# Mutations in a minibinder against a bacterial methyltransferase

The target was a bacterial methylated-DNA--[protein]-cysteine S-methyltransferase.

Target sequence: MPEPYHLFDTAIGACGVAWSADGLTRLQLPEADRAATERRLRARQHGAAPADPSPQMKQAIGDIQSYLSGERIDFSAVALDLQRASPFDRKVYEAARHIPWGETTSYGELARRAGCPGEAREVGQALSRNPVAIIIPCHRILAKGGKLGGFSAYGGTLTKEQLLALEGVDLQGDAPLLPGLLPVRERRR

Starting binder sequence: SIEKIVGFLERQLRFLNLASNVQKYKYRETIKKMKANAAAAGGSGAEMQRLKDKKAEYKAITKLVATAQKIVIPILAIAQAEWAKVKAQ

The predicted pose of the binder on its target:
Amino acid sequence: MPEPYHLFDTAIGACGVAWSADGLTRLQLPEADRAATERRLRARQHGAAPADPSPQMKQAIGDIQSYLSGERIDFSAVALDLQRASPFDRKVYEAARHIPWGETTSYGELARRAGCPGEAREVGQALSRNPVAIIIPCHRILAKGGKLGGFSAYGGTLTKEQLLALEGVDLQGDAPLLPGLLPVRERRR
Amino acid sequence: SIEKIVGFLERQLRFLNLASNVQKYKYRETIKKMKANAAAAGGSGAEMQRLKDKKAEYKAITKLVATAQKIVIPILAIAQAEWAKVKAQ
Repeated sequence: MPEPYHLFDTAIGACGVAWSADGLTRLQLPEADRAATERRLRARQHGAAPADPSPQMKQAIGDIQSYLSGERIDFSAVALDLQRASPFDRKVYEAARHIPWGETTSYGELARRAGCPGEAREVGQALSRNPVAIIIPCHRILAKGGKLGGFSAYGGTLTKEQLLALEGVDLQGDAPLLPGLLPVRERRR
Repeated sequence: SIEKIVGFLERQLRFLNLASNVQKYKYRETIKKMKANAAAAGGSGAEMQRLKDKKAEYKAITKLVATAQKIVIPILAIAQAEWAKVKAQ
């Protein structure tokens, strides 16, 4: 049976979601345009058909739209279907889902939390395969010294830095010229 | 250093672009709801004034972002040219 998917508009462009009976299977961040986003989403599906979202999926879509408008959203309760991910990747994704909005951690610390200490490189590879961007918050994992590391999210035009900016995280400590247009950045004492 | 100045200005432009897109989306959604409410209420004067005020608010934000961009872009170009000279040494 084809896997259902749905495209929707957000502040950063058209996104897409795919799902199964058990939950979300993919979140596609914007590509160059709506058609490119749809092509990339479909290319990663095993048989794909557009469908109207269920009430649960409508709620998830609305929350994604709100998050991409700068709102603080907790995605920890959203059902994901990760059956196609390896056991290692699932451990990494489940650990990553505990990183709160507006907080970051390192690949090494995430490896430790996932029960695979010393495997920071393998953790990075698992995050590059992340099927459900934002909800599995790979953008919240940083390289040593608080650096971005590689950008390997599913969107071609969106950067890790931009997602962190929506969460009020500034890796360089710069005050923005027009700070009231996005969430106020929180600096730990 | 000139490199840090270039980096700062580039990040400011990326922030302005993101903020502009976020504000455009938020105001578009808000205005859409306000238009539907005004239509349901028969176009009352108070609701039409609220809609007019919200559109003016968005225009002001758009002008503010555009003004900031007009200031930053040429300064960045100068800083980038200076950095290129330093790197060639």

All structures and binding outcomes described here were predicted by computation rather than measured.

Trial 1. Phe8Tyr added a hydroxyl to a ring in the binder's first helix that lay against target Asp174. The ranking was essentially unchanged, and the starting design remained the reference. Tyrosine rested on the same aspartate, so the hydroxyl apparently contributed little.

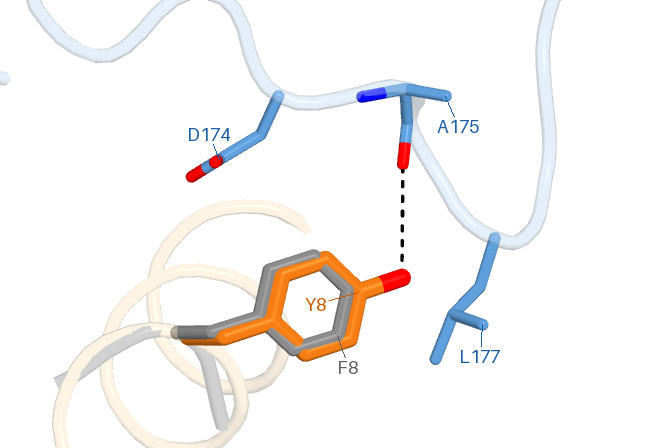
Phe8Tyr near target Asp174, Ala175 and Leu177, with the old side chain in gray, the new one in orange and target residues in blue. Here and below, any dashes link polar atoms that lie close in one sampled model; the text follows the consensus of the predictions, so the two can differ.

Trial 2. Arg28Ala shortened a binder side chain that had no consistent contact with the target. The calculation showed no clear preference, and the reference was kept. Alanine made no lasting contact either, suggesting that this position lay outside the working interface.

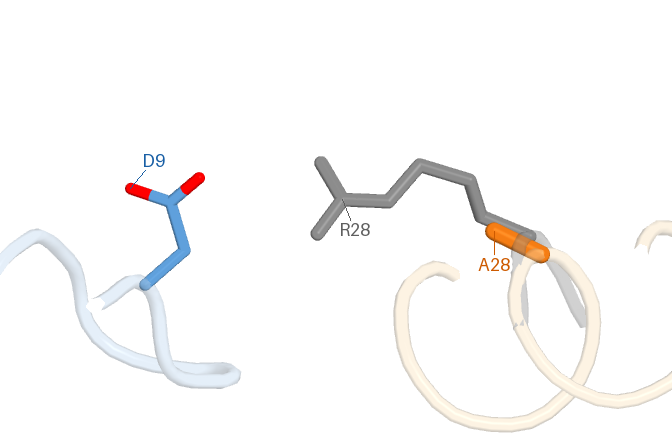
Arg28Ala with target Asp9.

Trial 3. Gln12Asp replaced a glutamine that hydrogen-bonded to the backbone of target Ala175 and Leu177 and packed against Pro176 and Leu177. The mutation was predicted to destabilize the complex and was dropped. Aspartate only grazed Leu177, and binder Phe8 lost target Asp174, although binder Arg11 gained a salt bridge to target Asp170. Shorter than glutamine and lacking its donor group, aspartate probably could not hold this loop's backbone.

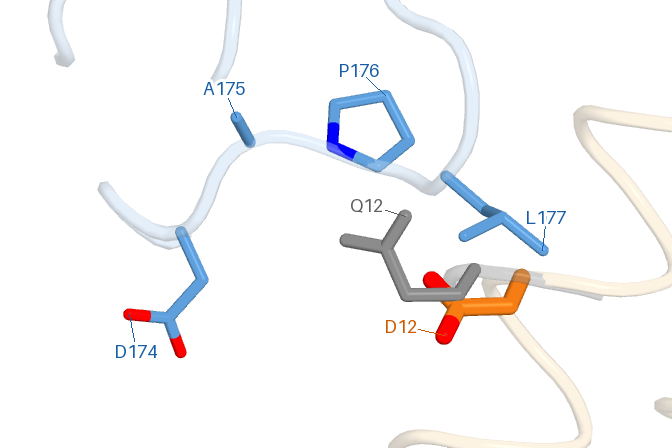
Gln12Asp beside target Asp174, Ala175, Pro176 and Leu177.

Trial 4. Tyr25Leu removed an aromatic ring that rested on target Thr10 and Ala11. This design ranked far worse and was discarded. Its placement on the target was too uncertain for contacts to be assigned. A broad, flat side chain may be needed to cover this loop, though that explanation is tentative.

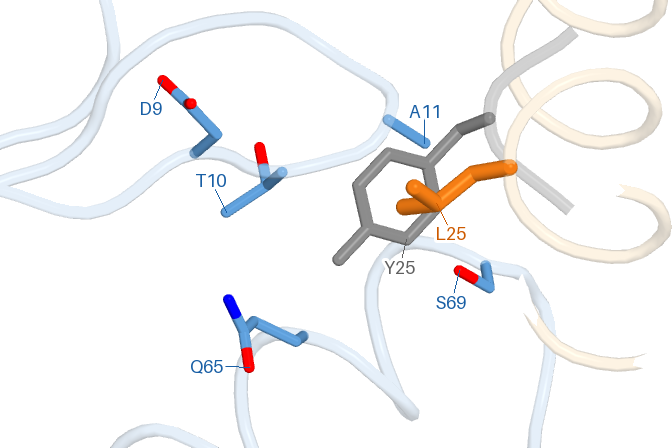
Tyr25Leu with target Asp9, Thr10, Ala11, Gln65 and Ser69.

Trial 5. Val22Phe enlarged a side chain lying against target Ser69 and Leu182. The calculation disfavored it, so valine stayed. Phenylalanine additionally reached target Ala11 and Pro183, and new hydrogen bonds appeared, including one between its backbone and that of Ala11. However, binder Leu18 lost target Leu166, and binder Lys26 lost target Ser69. The ring probably forced the helix into a less suitable fit.

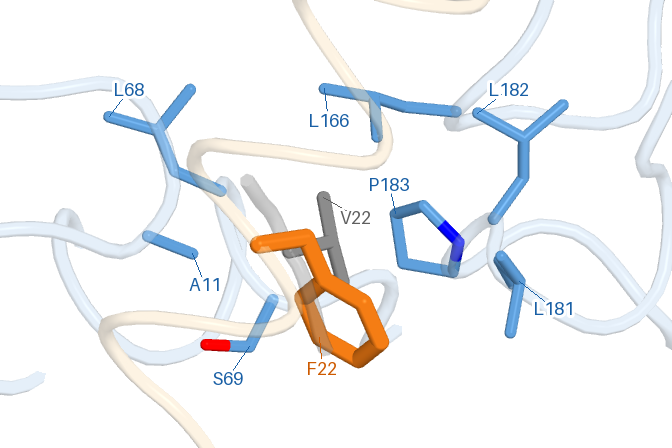
Val22Phe among target Ala11, Ser69, Leu166, Leu182 and Pro183.

Trial 6. Arg11Gln neutralized a residue that packed on target Gln172 and formed a salt bridge with Asp174. Predicted affinity stayed about level, and the reference stood. Glutamine kept the Gln172 contact and hydrogen-bonded to target Glu161, which may have offset the lost bridge.

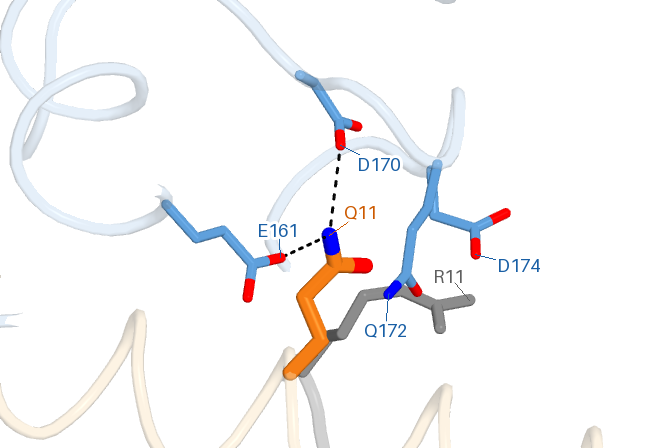
Arg11Gln with target Glu161, Asp170, Gln172 and Asp174.

Trial 7. Leu18Phe put a ring where leucine met target Gln162, Leu166 and Leu182. It ranked about even with the reference and was not adopted. Phenylalanine kept those partners and added target Ile12 and Leu158, while binder Lys26 shifted from target Ser69 to Val184. This largely hydrophobic patch seemed to accept either residue without rewarding the extra bulk.

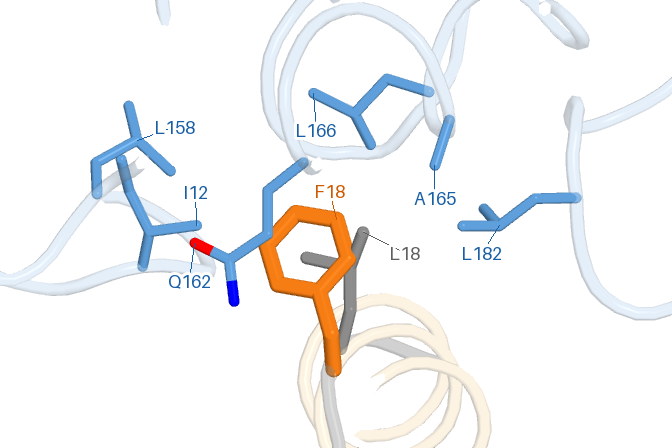
Leu18Phe among target Ile12, Leu158, Gln162, Leu166 and Leu182.

Trial 8. Ala19Ile enlarged a methyl group that sat against target Leu181 and Leu182. The change was expected to reduce affinity and was rejected. Isoleucine touched the same leucines, and binder Val22 gained target Pro183. These contacts do not explain the decline, but the space may suit only a small residue.

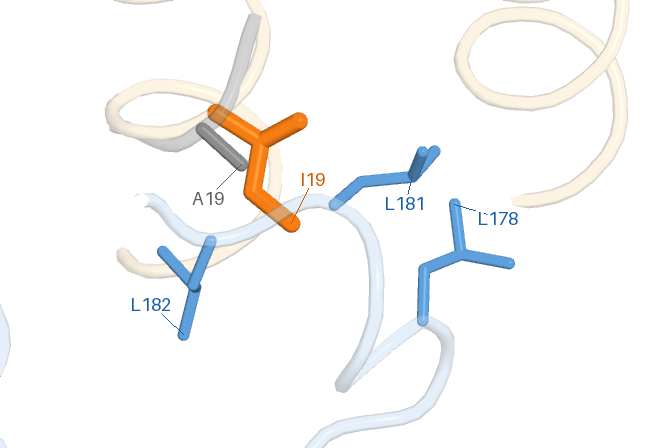
Ala19Ile facing target Leu178, Leu181 and Leu182.

Trial 9. Phe15Arg exchanged a ring that only brushed target Leu182 for a long, positively charged side chain. The mutation was predicted to stabilize the complex, and this design became the reference. Arginine packed on target Pro176, which binder Gln12 ceased to touch. That exchange hardly explains the gain; possibly a cation suited the surroundings of target Asp170 better than a poorly packed ring, although no salt bridge was seen.

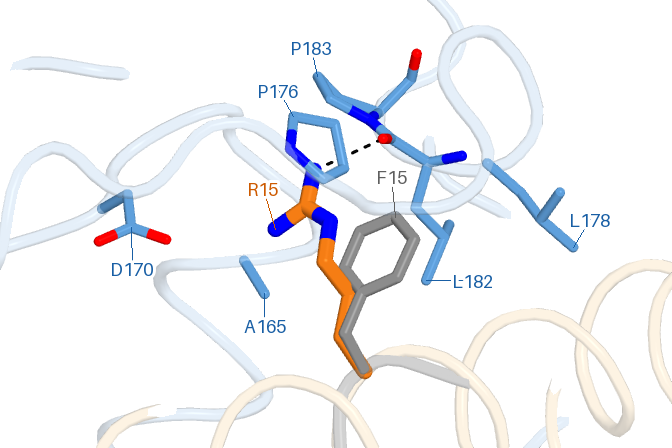
Phe15Arg with target Ala165, Asp170, Pro176 and Leu182.

Trial 10. Leu16Phe altered a residue that packed against target Leu178. It ranked worse than the Arg15 reference, and leucine was retained. The ring touched target Leu177 as well as Leu178, but binder Gln12 lost its hydrogen bond to target Ala175, and binder Gln23 lost target Leu181. Binder Val65 also moved from target Leu178 to Leu181. The different shape probably disturbed how this loop sat on the binder.

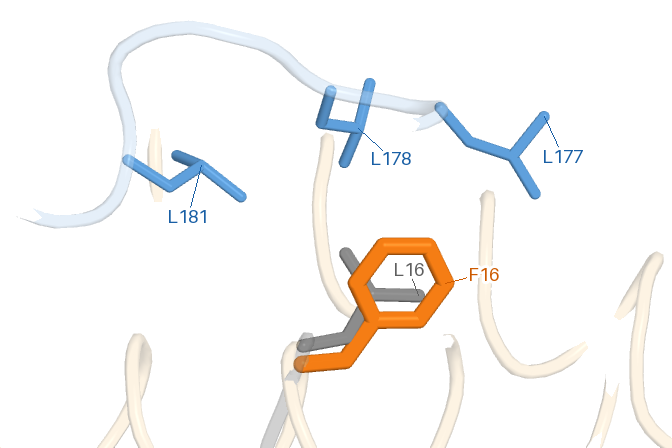
Leu16Phe against target Leu177, Leu178 and Leu181.

Trial 11. Ala19Arg placed a long, charged residue where alanine met target Leu181 and Leu182. It was disfavored by the calculation and set aside. Arginine kept both contacts and even hydrogen-bonded to the backbone of target Leu178. Since hydrophobic isoleucine had also ranked worse, size seemed a likelier cause than charge.

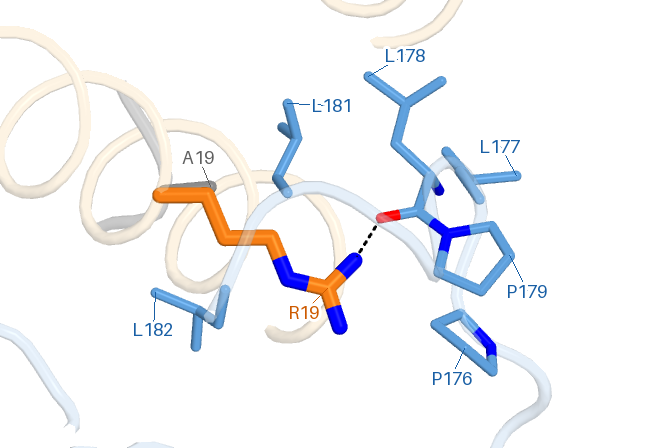
Ala19Arg beside target Leu178, Leu181 and Leu182.

Trial 12. Gln23Tyr replaced a glutamine that, in the reference, simply packed on target Leu181. The mutation was expected to enhance affinity and was carried forward with Arg15. Tyrosine hydrogen-bonded to the Leu181 backbone and packed on both Leu181 and Val184. Binder Lys26 also engaged the target, hydrogen-bonding to Ser69, forming a salt bridge with Glu71 and touching Val184. A ring offering both nonpolar surface and a donor probably suited this loop, outweighing some packing lost at binder positions 15, 19 and 22.

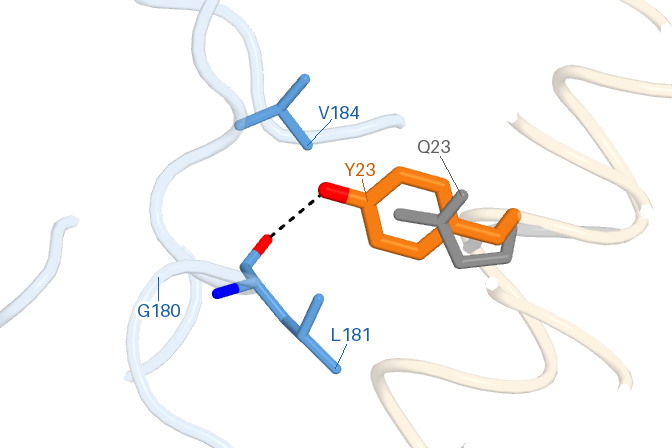
Gln23Tyr with target Gly180, Leu181 and Val184.

Trial 13. Arg15Lys and Tyr25Trp were made together. In the reference, binder Arg15 hydrogen-bonded to the backbone of target Leu182, while binder Tyr25 lay on target Thr10, Ala11 and Ser69. The pair ranked better, giving a new reference that also retained Tyr23. Lysine formed a salt bridge with target Asp170, and tryptophan covered target Asp9, Thr10 and Ala11, though binder Gln12 lost its bond to target Ala175. The charge pairing, the broader ring or both may have helped; neither mutation was tested alone.

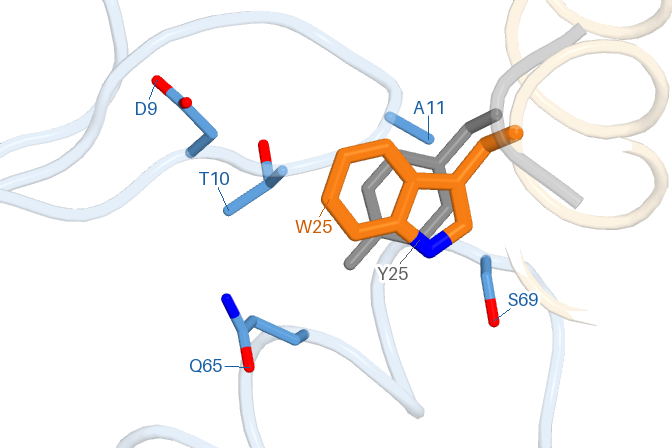
Tyr25Trp with target Asp9, Thr10, Ala11, Gln65 and Ser69.

Trial 14. Arg11Glu and Arg14Lys changed two arginines at once. Binder Arg11 had touched target Gln172 and paired with Asp174, and binder Arg14 had paired with target Glu161. The combination was predicted to destabilize the complex, so both arginines stayed. The new glutamate sat near the like-charged Glu161, the lysine scarcely reached target Gln162, and both salt bridges were gone. Repulsion and lost pairing were plausible causes, but the effects of the two mutations could not be separated.

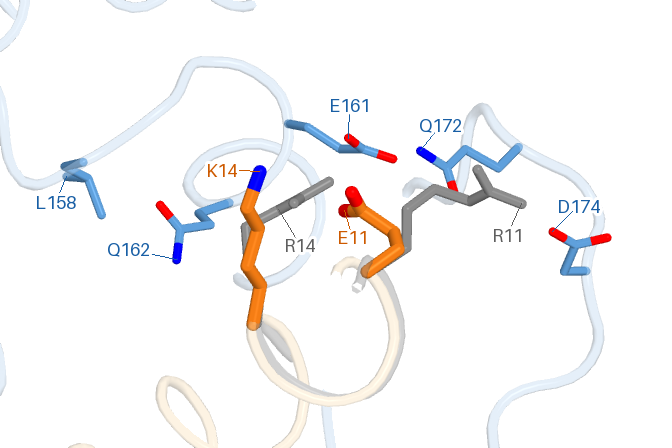
Arg11Glu and Arg14Lys near target Glu161, Gln162, Gln172 and Asp174.

Trial 15. Leu16Lys introduced a charge where leucine packed on target Leu178. The calculation strongly disfavored it, and the reference was unchanged. Lysine still touched Leu178 and hydrogen-bonded to the backbone of target Leu178 and Leu181. However, binder Leu18 lost target Leu182, binder Ala19 lost target Leu181, and binder Tyr23 lost its backbone hydrogen bond to Leu181. As with phenylalanine, replacing leucine probably unsettled the loop, and a charge among leucines may have added to the cost.

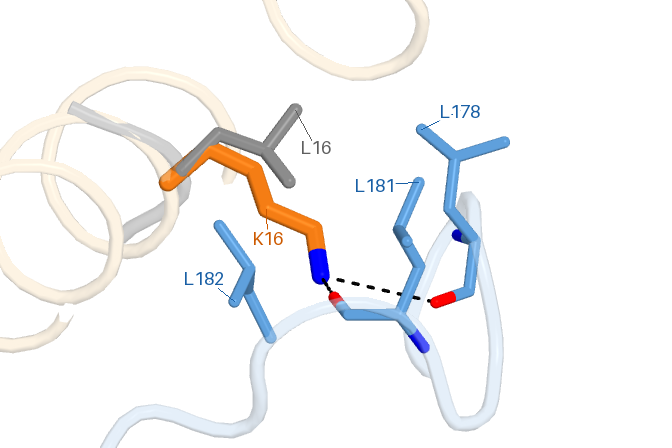
Leu16Lys beside target Leu178, Leu181 and Leu182.

The best design overall came from trial 13 and carried Phe15Lys, Gln23Tyr and Tyr25Trp. It ranked far better than the starting design, and its interface was predicted with confidence.

Final binder sequence: SIEKIVGFLERQLRKLNLASNVYKWKYRETIKKMKANAAAAGGSGAEMQRLKDKKAEYKAITKLVATAQKIVIPILAIAQAEWAKVKAQ

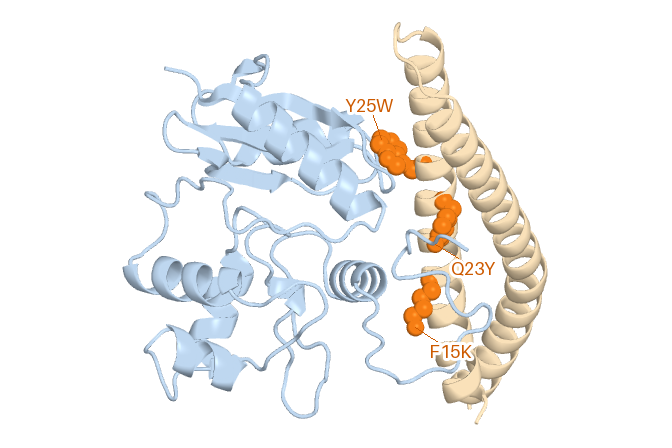
The final complex, with the target in pale blue, the binder in pale orange and side chains that differ from the start as orange spheres.

The predictions favored a binder whose first helix fitted closely against the target's leucine-rich loop from Leu177 to Leu182. On the binder, that meant glutamine at 12 to bond with the loop backbone, leucine at 16, a small alanine at 19, and tyrosine at 23 against target Leu181 and Val184. Binder position 18 accepted leucine or phenylalanine, position 22 preferred valine to phenylalanine, and position 25 appeared to need an aromatic ring over target Thr10 and Ala11.

Around this core, the preferred design set binder Arg11, Arg14, Lys15 and Lys26 opposite target Asp174, Glu161, Asp170 and Glu71, respectively, although glutamine served about as well at 11. The binder's second helix added untested contacts, including Leu64 and Ala68 on target Leu178 and salt bridges to target Glu186 and Arg187. The calculations argued against aspartate at 12, phenylalanine or lysine at 16, extra bulk at 19 or 22, leucine at 25, and glutamate at 11 combined with lysine at 14. Added contacts were often not enough, especially when neighboring residues lost theirs.